Target, a DUF86 domain-containing protein: MQRDRAYMLDIIEAAKLAVSYIENKRKEDFLNDIQCQDAVIRRLEIIGEAARRITDETMTAFPSLPWREMIGIRNIMIHEYNDVDLDIVFKTVQKDLPSLIKSLEEILK

Starting binder, a nanobody (VHH): EVQLVESGGGLVQAGGSLRLSCVASGIDIGDYPMAWYRQPPGNERDWVATIWFWGTTYADSVKGRFTVSRDNAKNTLYLQMNSLEPEDTATYYCWDSARQIWGQGTLVTVSS

Here is the predicted structure of the unmutated complex.
Amino acid sequence: MQRDRAYMLDIIEAAKLAVSYIENKRKEDFLNDIQCQDAVIRRLEIIGEAARRITDETMTAFPSLPWREMIGIRNIMIHEYNDVDLDIVFKTVQKDLPSLIKSLEEILK
Amino acid sequence: EVQLVESGGGLVQAGGSLRLSCVASGIDIGDYPMAWYRQPPGNERDWVATIWFWGTTYADSVKGRFTVSRDNAKNTLYLQMNSLEPEDTATYYCWDSARQIWGQGTLVTVSS
Repeated sequence: MQRDRAYMLDIIEAAKLAVSYIENKRKEDFLNDIQCQDAVIRRLEIIGEAARRITDETMTAFPSLPWREMIGIRNIMIHEYNDVDLDIVFKTVQKDLPSLIKSLEEILK
Repeated sequence: EVQLVESGGGLVQAGGSLRLSCVASGIDIGDYPMAWYRQPPGNERDWVATIWFWGTTYADSVKGRFTVSRDNAKNTLYLQMNSLEPEDTATYYCWDSARQIWGQGTLVTVSS
């Protein structure tokens, strides 16, 4: 449980950074900003790496969180032929990360 | 103002099916995760299901029987409930994760 706590903090930190990188951008701006794209993608990969290290016990205790999707985040982002789907990257950060942060912060209270 | 209005509850026999609806106003339900909770008589609210952009999650007690979905054009969240059991009797609420607001609830009663 204490190791899982550290991994959940890693997820929160990476998620907050990803949100902050796009906070004031329209999707068009993000699609034209390779540096921002690379930074966001790296944050999402860190989320997946940390989630993969979370124990089954913790995942079972908090089943409302999308643990499987976090662990497989590269598969969500990647098209056939290994291309990154930047629309999915932007939508992931915009739509799910804020609620994921809130949920994880509630767990760690 | 954001409002969530649930409907579709009623009396149904064990083994039956119901589909609940939650119509949202003041928000776009496609923009963030939405959830269903239920409150059995005399008990606390229990989480049922959440729909994320990534996918859906379900409580173990409803897996395989309930399906959450949404229709963005109608701004409506759905809960399809199949193979209903008496222990599914509860007031069902939809919940907006971004603003942490609840609807008024719709009562489902499952008789044996």

The site spans the target's Pro63–Pro66 loop and helical residues including Glu69, Met70, Ile76 and a stretch from Ile88 to Lys102. Numbering is sequential along each chain, without an antibody scheme. All structures and binding outcomes here come from computed models, not measurements.

## Variant 1

The binder's Trp52, in CDR2, hydrogen-bonds to the target's Ser64 backbone and packs against Leu65, Pro66, Asp96, Ser99 and Leu100. True or false: Trp52→Ile binds less tightly than the starting design.

True; predicted binding is far weaker, with no reliable placement. Isoleucine probably cannot span loop and helix, and it lacks the indole's hydrogen-bond donor.

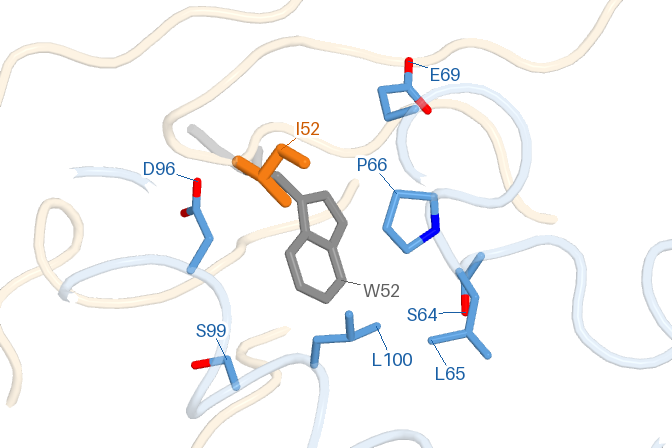
Trp52→Ile (old side chain gray, new orange) near target Ser64, Pro66 and Leu100 (blue). Only one of the repeated predictions is pictured each time, with dashes for its possible hydrogen bonds; a bond that most other predictions lack is treated as absent in the text.

## Variant 2

Thr57, in CDR2, hydrogen-bonds to the target's Ser64 backbone and rests against Ser64 and Pro66. Should you worry that Thr57→Arg might wreck binding?

No, predicted binding hardly changes. Arginine bonds to the Pro63 and Leu65 backbones and still touches Pro66, though repulsion from the target's nearby Arg68 may offset any gain.

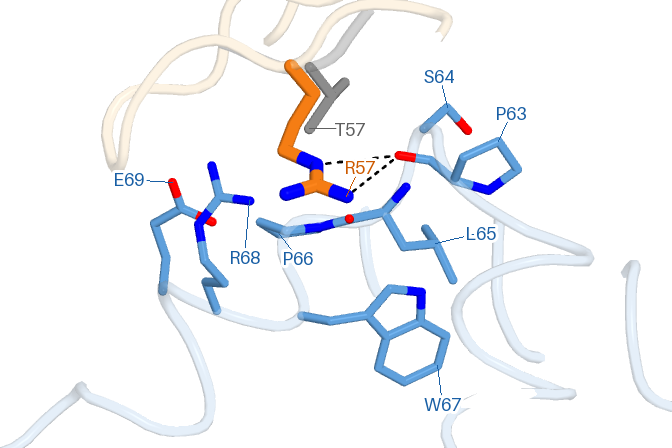
Thr57→Arg near target Pro63, Leu65 and Arg68.

## Variant 3

Asp31, in CDR1, forms a salt bridge with the target's Lys95, while Trp52 spans loop and helix. With Asp31→Asn and Trp52→Arg, would the complex be more or less stable?

Much less stable, by prediction, and the pose is uncertain. Placing a charge against the target's leucines is plausibly costly, but the two mutations cannot be separated here.

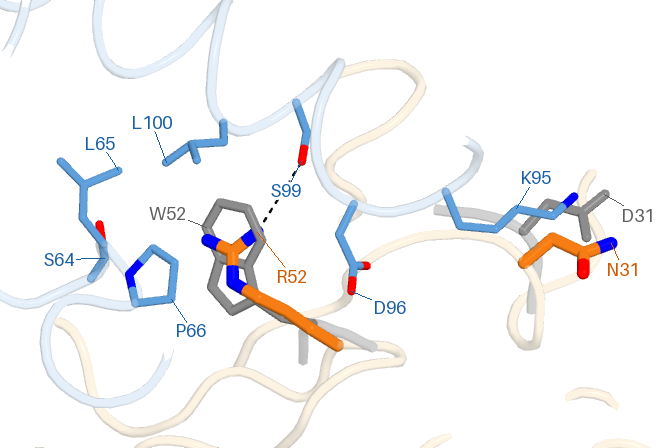
Asp31→Asn and Trp52→Arg near target Leu65, Lys95 and Leu100.

## Variant 4

Is Asp31→Ser with Trp52→Phe, replacing the same Lys95 partner and loop-binding indole, deleterious to binding?

Yes, strongly so in the model, which finds no dependable pose. All three variants lacking Trp52 fare badly, suggesting that an aromatic ring alone is insufficient, although Ser31 could contribute.

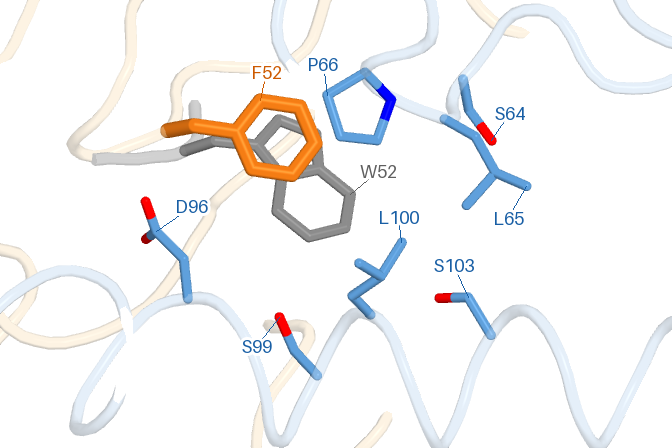
Trp52→Phe near target Ser64, Pro66 and Leu100.

## Variant 5

Phe53, in CDR2, lies against the target's Lys91, Thr92 and Lys95, and its backbone bonds to Asp96. True or false: Phe53→Gln with Asp31→Ser, at the Lys95 salt bridge, would outperform the starting design.

False; it is predicted to underperform badly, with no trustworthy pose. Both residues contact Lys95, so losing them together may matter, but neither is shown to be responsible.

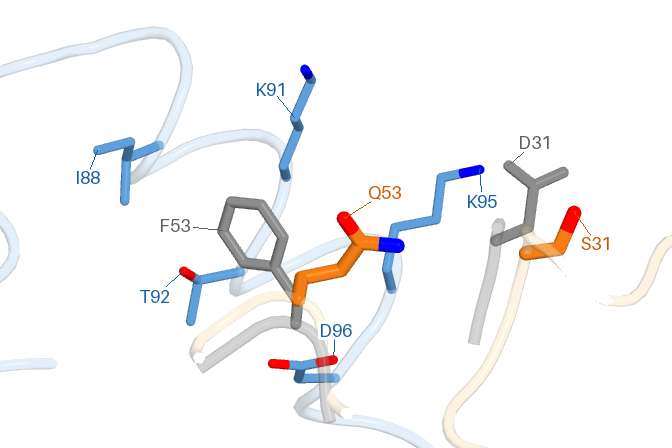
Phe53→Gln and Asp31→Ser near target Lys91, Thr92 and Lys95.

## Variant 6

Asp31 pairs with the target's Lys95, which the neighboring Tyr32 only grazes. Might Asp31→Glu with Tyr32→Arg be expected to bind more poorly?

No, predicted binding is similar. Glu31 merely brushes Gln94 and Lys95, Arg32 grazes Lys95, and Phe53 gains contact with Ile88. The salt bridge appears dispensable here.

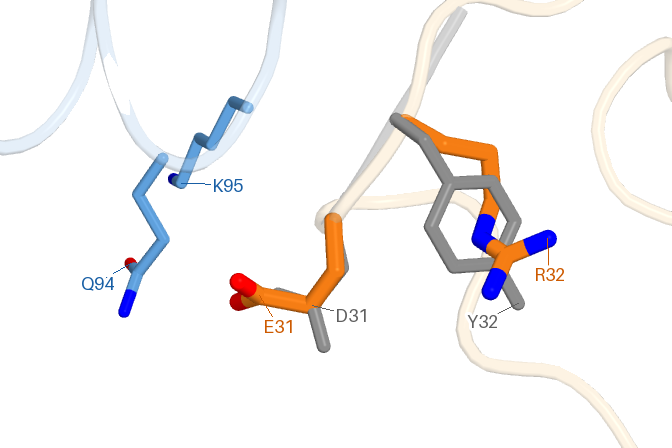
Asp31→Glu and Tyr32→Arg near target Gln94 and Lys95.

## Variant 7

Pro33, in CDR1, sits against the target's Ser99, while Tyr32 skims Lys95. True or false: Tyr32→Arg with Pro33→Tyr binds less tightly than the starting design.

True, predicted binding is weaker, and the placement is unreliable. Arg32 was tolerated in the previous variant, so suspicion falls on Tyr33, which may crowd the helix or loosen a loop that proline stiffened.

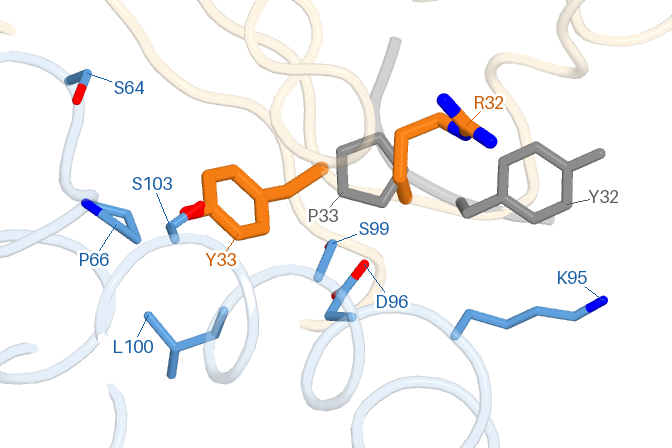
Pro33→Tyr and Tyr32→Arg near target Lys95 and Ser99.

## Variant 8

Ser97, in CDR3, hydrogen-bonds to the target's Ser99. Is there reason to fear that Ser97→Thr will spoil binding?

No, predicted binding improves greatly, and this becomes the best design so far. Threonine keeps the bond, while the binder's Tyr32 now packs against Pro98 and its Ala98 backbone bonds to Ser99. The added methyl may steady the neighboring loops.

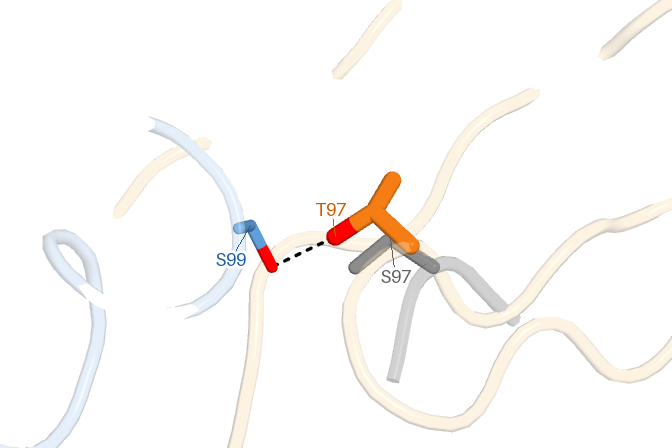
Ser97→Thr beside target Ser99.

## Variant 9

In this Thr97 design, Tyr32 leans on the target's Pro98. Would Tyr32→Ser make the complex more or less stable?

Far less stable, the model predicts. Serine makes no lasting contact, Trp52 loses its hold on Ser64 and Leu65, and Pro33 leaves Asp96. New contacts from Asp31 to Lys95, Phe53 to Asp96 and Trp54 to Glu69 do not compensate. The tyrosine ring seems to support this particular arrangement.

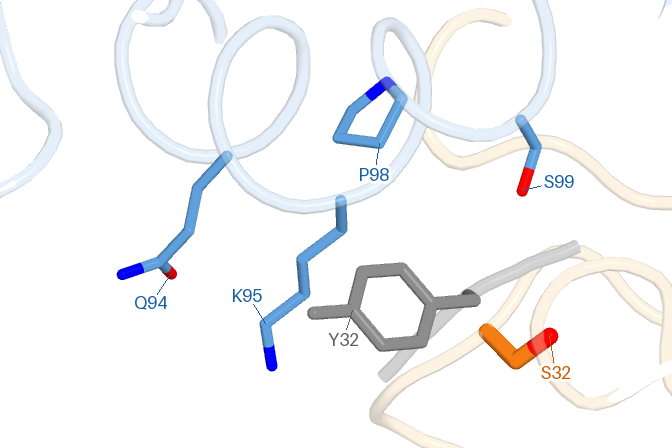
Tyr32→Ser near target Lys95 and Pro98.

## Variant 10

Trp54, in CDR2, nestles among the target's Pro66, Glu69, Met70, Ile73, Ile76, Thr92, Asp96, Leu97 and Leu100. It hydrogen-bonds to Thr92 and, through its backbone, to Asp96. Is Trp54→Tyr deleterious?

Yes, severely, by prediction, and no clear pose emerges. Tyrosine's shape or hydroxyl may suit this largely nonpolar pocket poorly.

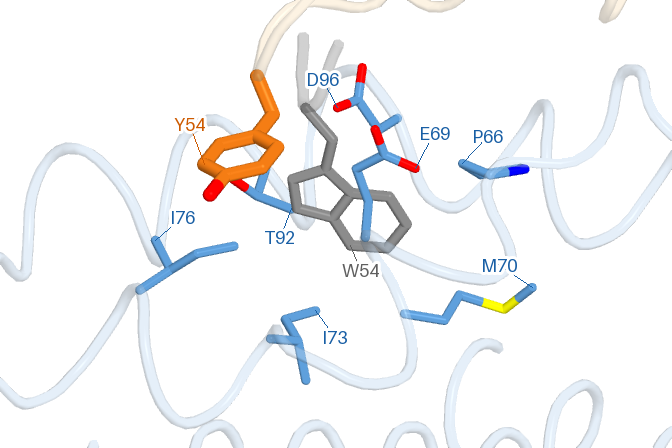
Trp54→Tyr near target Met70, Ile76 and Thr92.

## Variant 11

Trp54 fills that pocket, and Thr97 bonds to the target's Ser99. True or false: Trp54→Ile with Thr97→Asp would outperform the best design so far.

True, predicted binding improves, and both mutations are carried forward. Ile54 keeps Pro66, Glu69, Ile76, Thr92 and the backbone bond to Asp96, while Asp97 makes a backbone hydrogen bond with Lys102. Asp31 regains its Lys95 salt bridge, though the Tyr32–Pro98, Pro33–Asp96 and Ala98–Ser99 binder–target contacts disappear. A compact hydrophobe and an acid near lysine both make chemical sense, but neither can be credited alone.

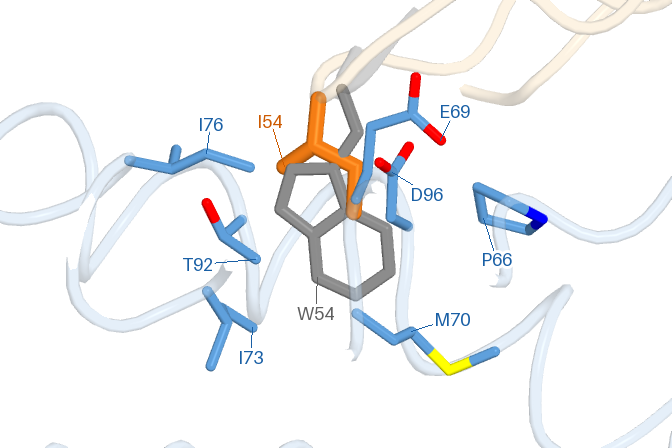
Trp54→Ile near target Pro66, Glu69, Ile76 and Thr92.

## Variant 12

Thr56, in CDR2, only brushes the target's Glu69, and Asp97 has its backbone bond with Lys102. Might Thr56→Gly with Asp97→His bind more poorly?

No, computed binding is similar. Gly56 remains peripheral, His97 keeps the bond and packs against Lys102, and Asp31 loses its salt bridge. A negative charge at 97 seems optional.

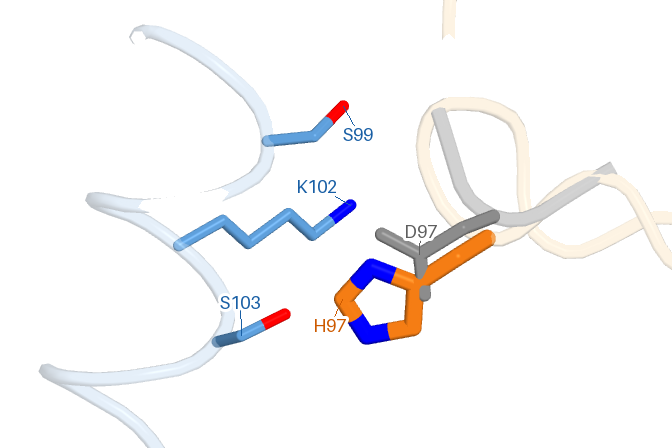
Asp97→His near target Ser99 and Lys102.

## Variant 13

Phe53 now covers the target's Ile88, Lys91, Thr92 and Lys95, with its backbone bonded to Asp96. True or false: Phe53→Glu binds less tightly than the best design so far.

False; predicted binding is roughly equal. Glutamate retains only the Lys91 contact and the backbone bond, and Asp31's salt bridge goes. Attraction to the nearby lysines may make up for the lost packing.

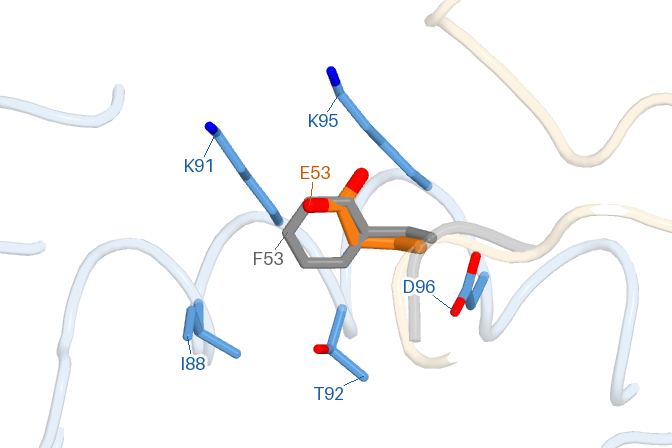
Phe53→Glu near target Lys91, Lys95 and Asp96.

## Variant 14

Asp31 forms its salt bridge with the target's Lys95. Should you worry about Asp31→Ser on its own?

No, it leaves predicted binding about the same, although serine scarcely reaches Lys95. This hints that the earlier losses with Ser31 owed more to the accompanying mutations, but those arose in a different background.

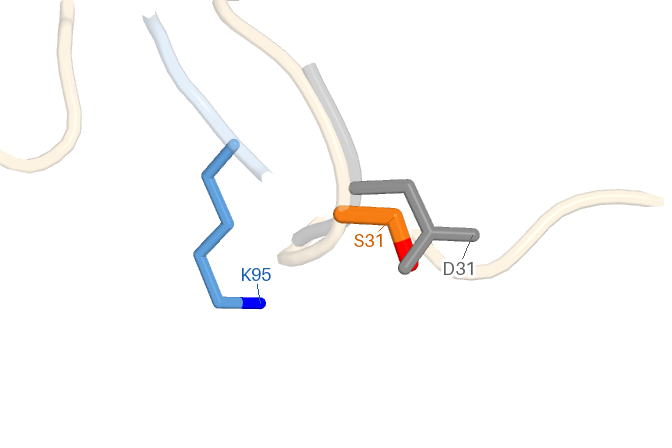
Asp31→Ser beside target Lys95.

## Variant 15

Tyr32 grazes the target's Lys95, while Thr57 bonds to the Ser64 backbone and touches Pro66. Would Tyr32→Asp with Thr57→Asn make the complex more or less stable?

About equally stable, by prediction. Asn57 bonds to the Ser64 and Leu65 backbones. Asp32 takes over the Lys95 salt bridge, and Asp31 pairs with Lys91 instead. Asp31 and Pro33 pack against Lys95 as Gly30 and Phe53 release it, so contacts seem traded with little net gain.

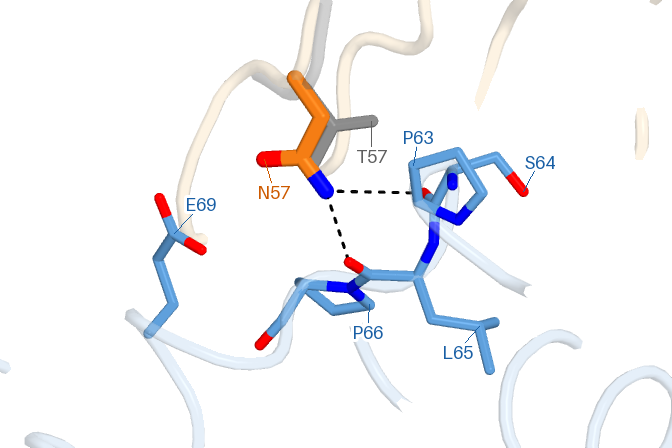
Thr57→Asn near target Ser64, Leu65 and Pro66.

## Variant 16

Tyr32 makes only glancing contact with the target's Lys95, as does Gln100, in CDR3, with Lys102. Is Tyr32→Ser with Gln100→Glu deleterious?

No, it is predicted to be advantageous and becomes the best design so far. Ser32 stays marginal, while Glu100 forms a salt bridge with Lys102, the likely but unisolated source of the gain. Serine is probably tolerated now because Tyr32 had already lost its Pro98 contact.

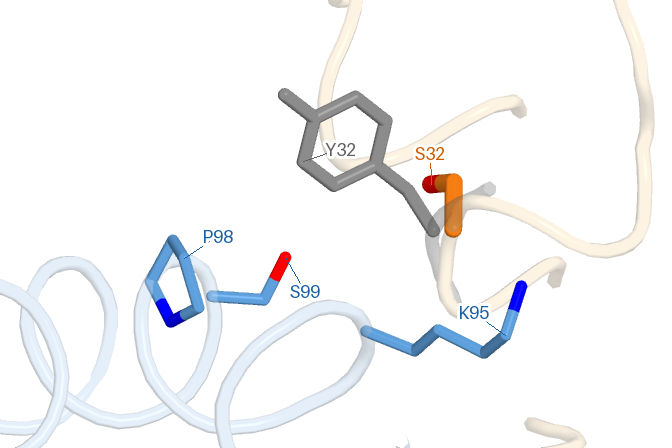
Tyr32→Ser near target Lys95 and Pro98.

## Variant 17

Pro33 rests on the target's Ser99, and Ile54 contacts Pro66, Glu69, Ile76, Thr92 and Asp96. True or false: Pro33→Arg with Ile54→Val would outperform the best design so far.

False; predicted binding is far worse. Val54 keeps the same partners, and Arg33 still touches Ser99 while adding a hydrogen bond to Ser103, so the contacts do not explain the drop. Lost proline rigidity or a looser pocket fit could be responsible.

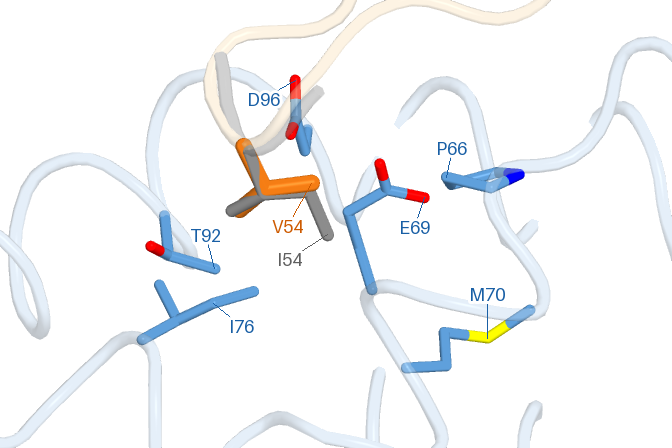
Ile54→Val near target Pro66, Ile76 and Thr92.

## What the target wants

The best design overall is variant 16, carrying Tyr32→Ser, Trp54→Ile, Ser97→Asp and Gln100→Glu. It has a confidently modelled interface and is predicted to bind far better than the starting design.

Its sequence: EVQLVESGGGLVQAGGSLRLSCVASGIDIGDSPMAWYRQPPGNERDWVATIWFIGTTYADSVKGRFTVSRDNAKNTLYLQMNSLEPEDTATYYCWDDAREIWGQGTLVTVSS

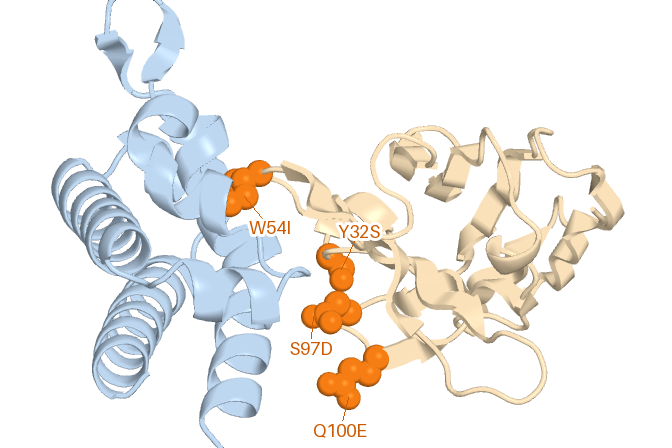
The whole final complex, with the target pale blue, the binder pale orange and side chains that differ from the start as orange spheres.

The predictions favor a CDR2 core, with Trp52 bridging the target's loop and helix and a hydrophobic residue at 54, isoleucine in the best design, facing Pro66 and Ile76. The backbones of binder residues 53 and 54 bond to the target's Asp96. Polar residues at 57 can bond to the loop backbone, beside the binder's framework Trp47, which rests on Pro63 and Ser64. In CDR3, the models favor acids at 97 and 100, which both pair with the target's Lys102 in the final complex, Asp97 also bonding to Ser99. Threonine and histidine at 97 also fare well in their respective backgrounds.

Binder positions 31 and 56 look permissive, and 53 accepts phenylalanine or glutamate. The predictions argue against replacing Trp52, putting tyrosine at 54 or shrinking Tyr32 while it packs against the target's Pro98. They also discourage replacing Pro33, or using Gln53 or Val54, though these were tried only alongside other mutations.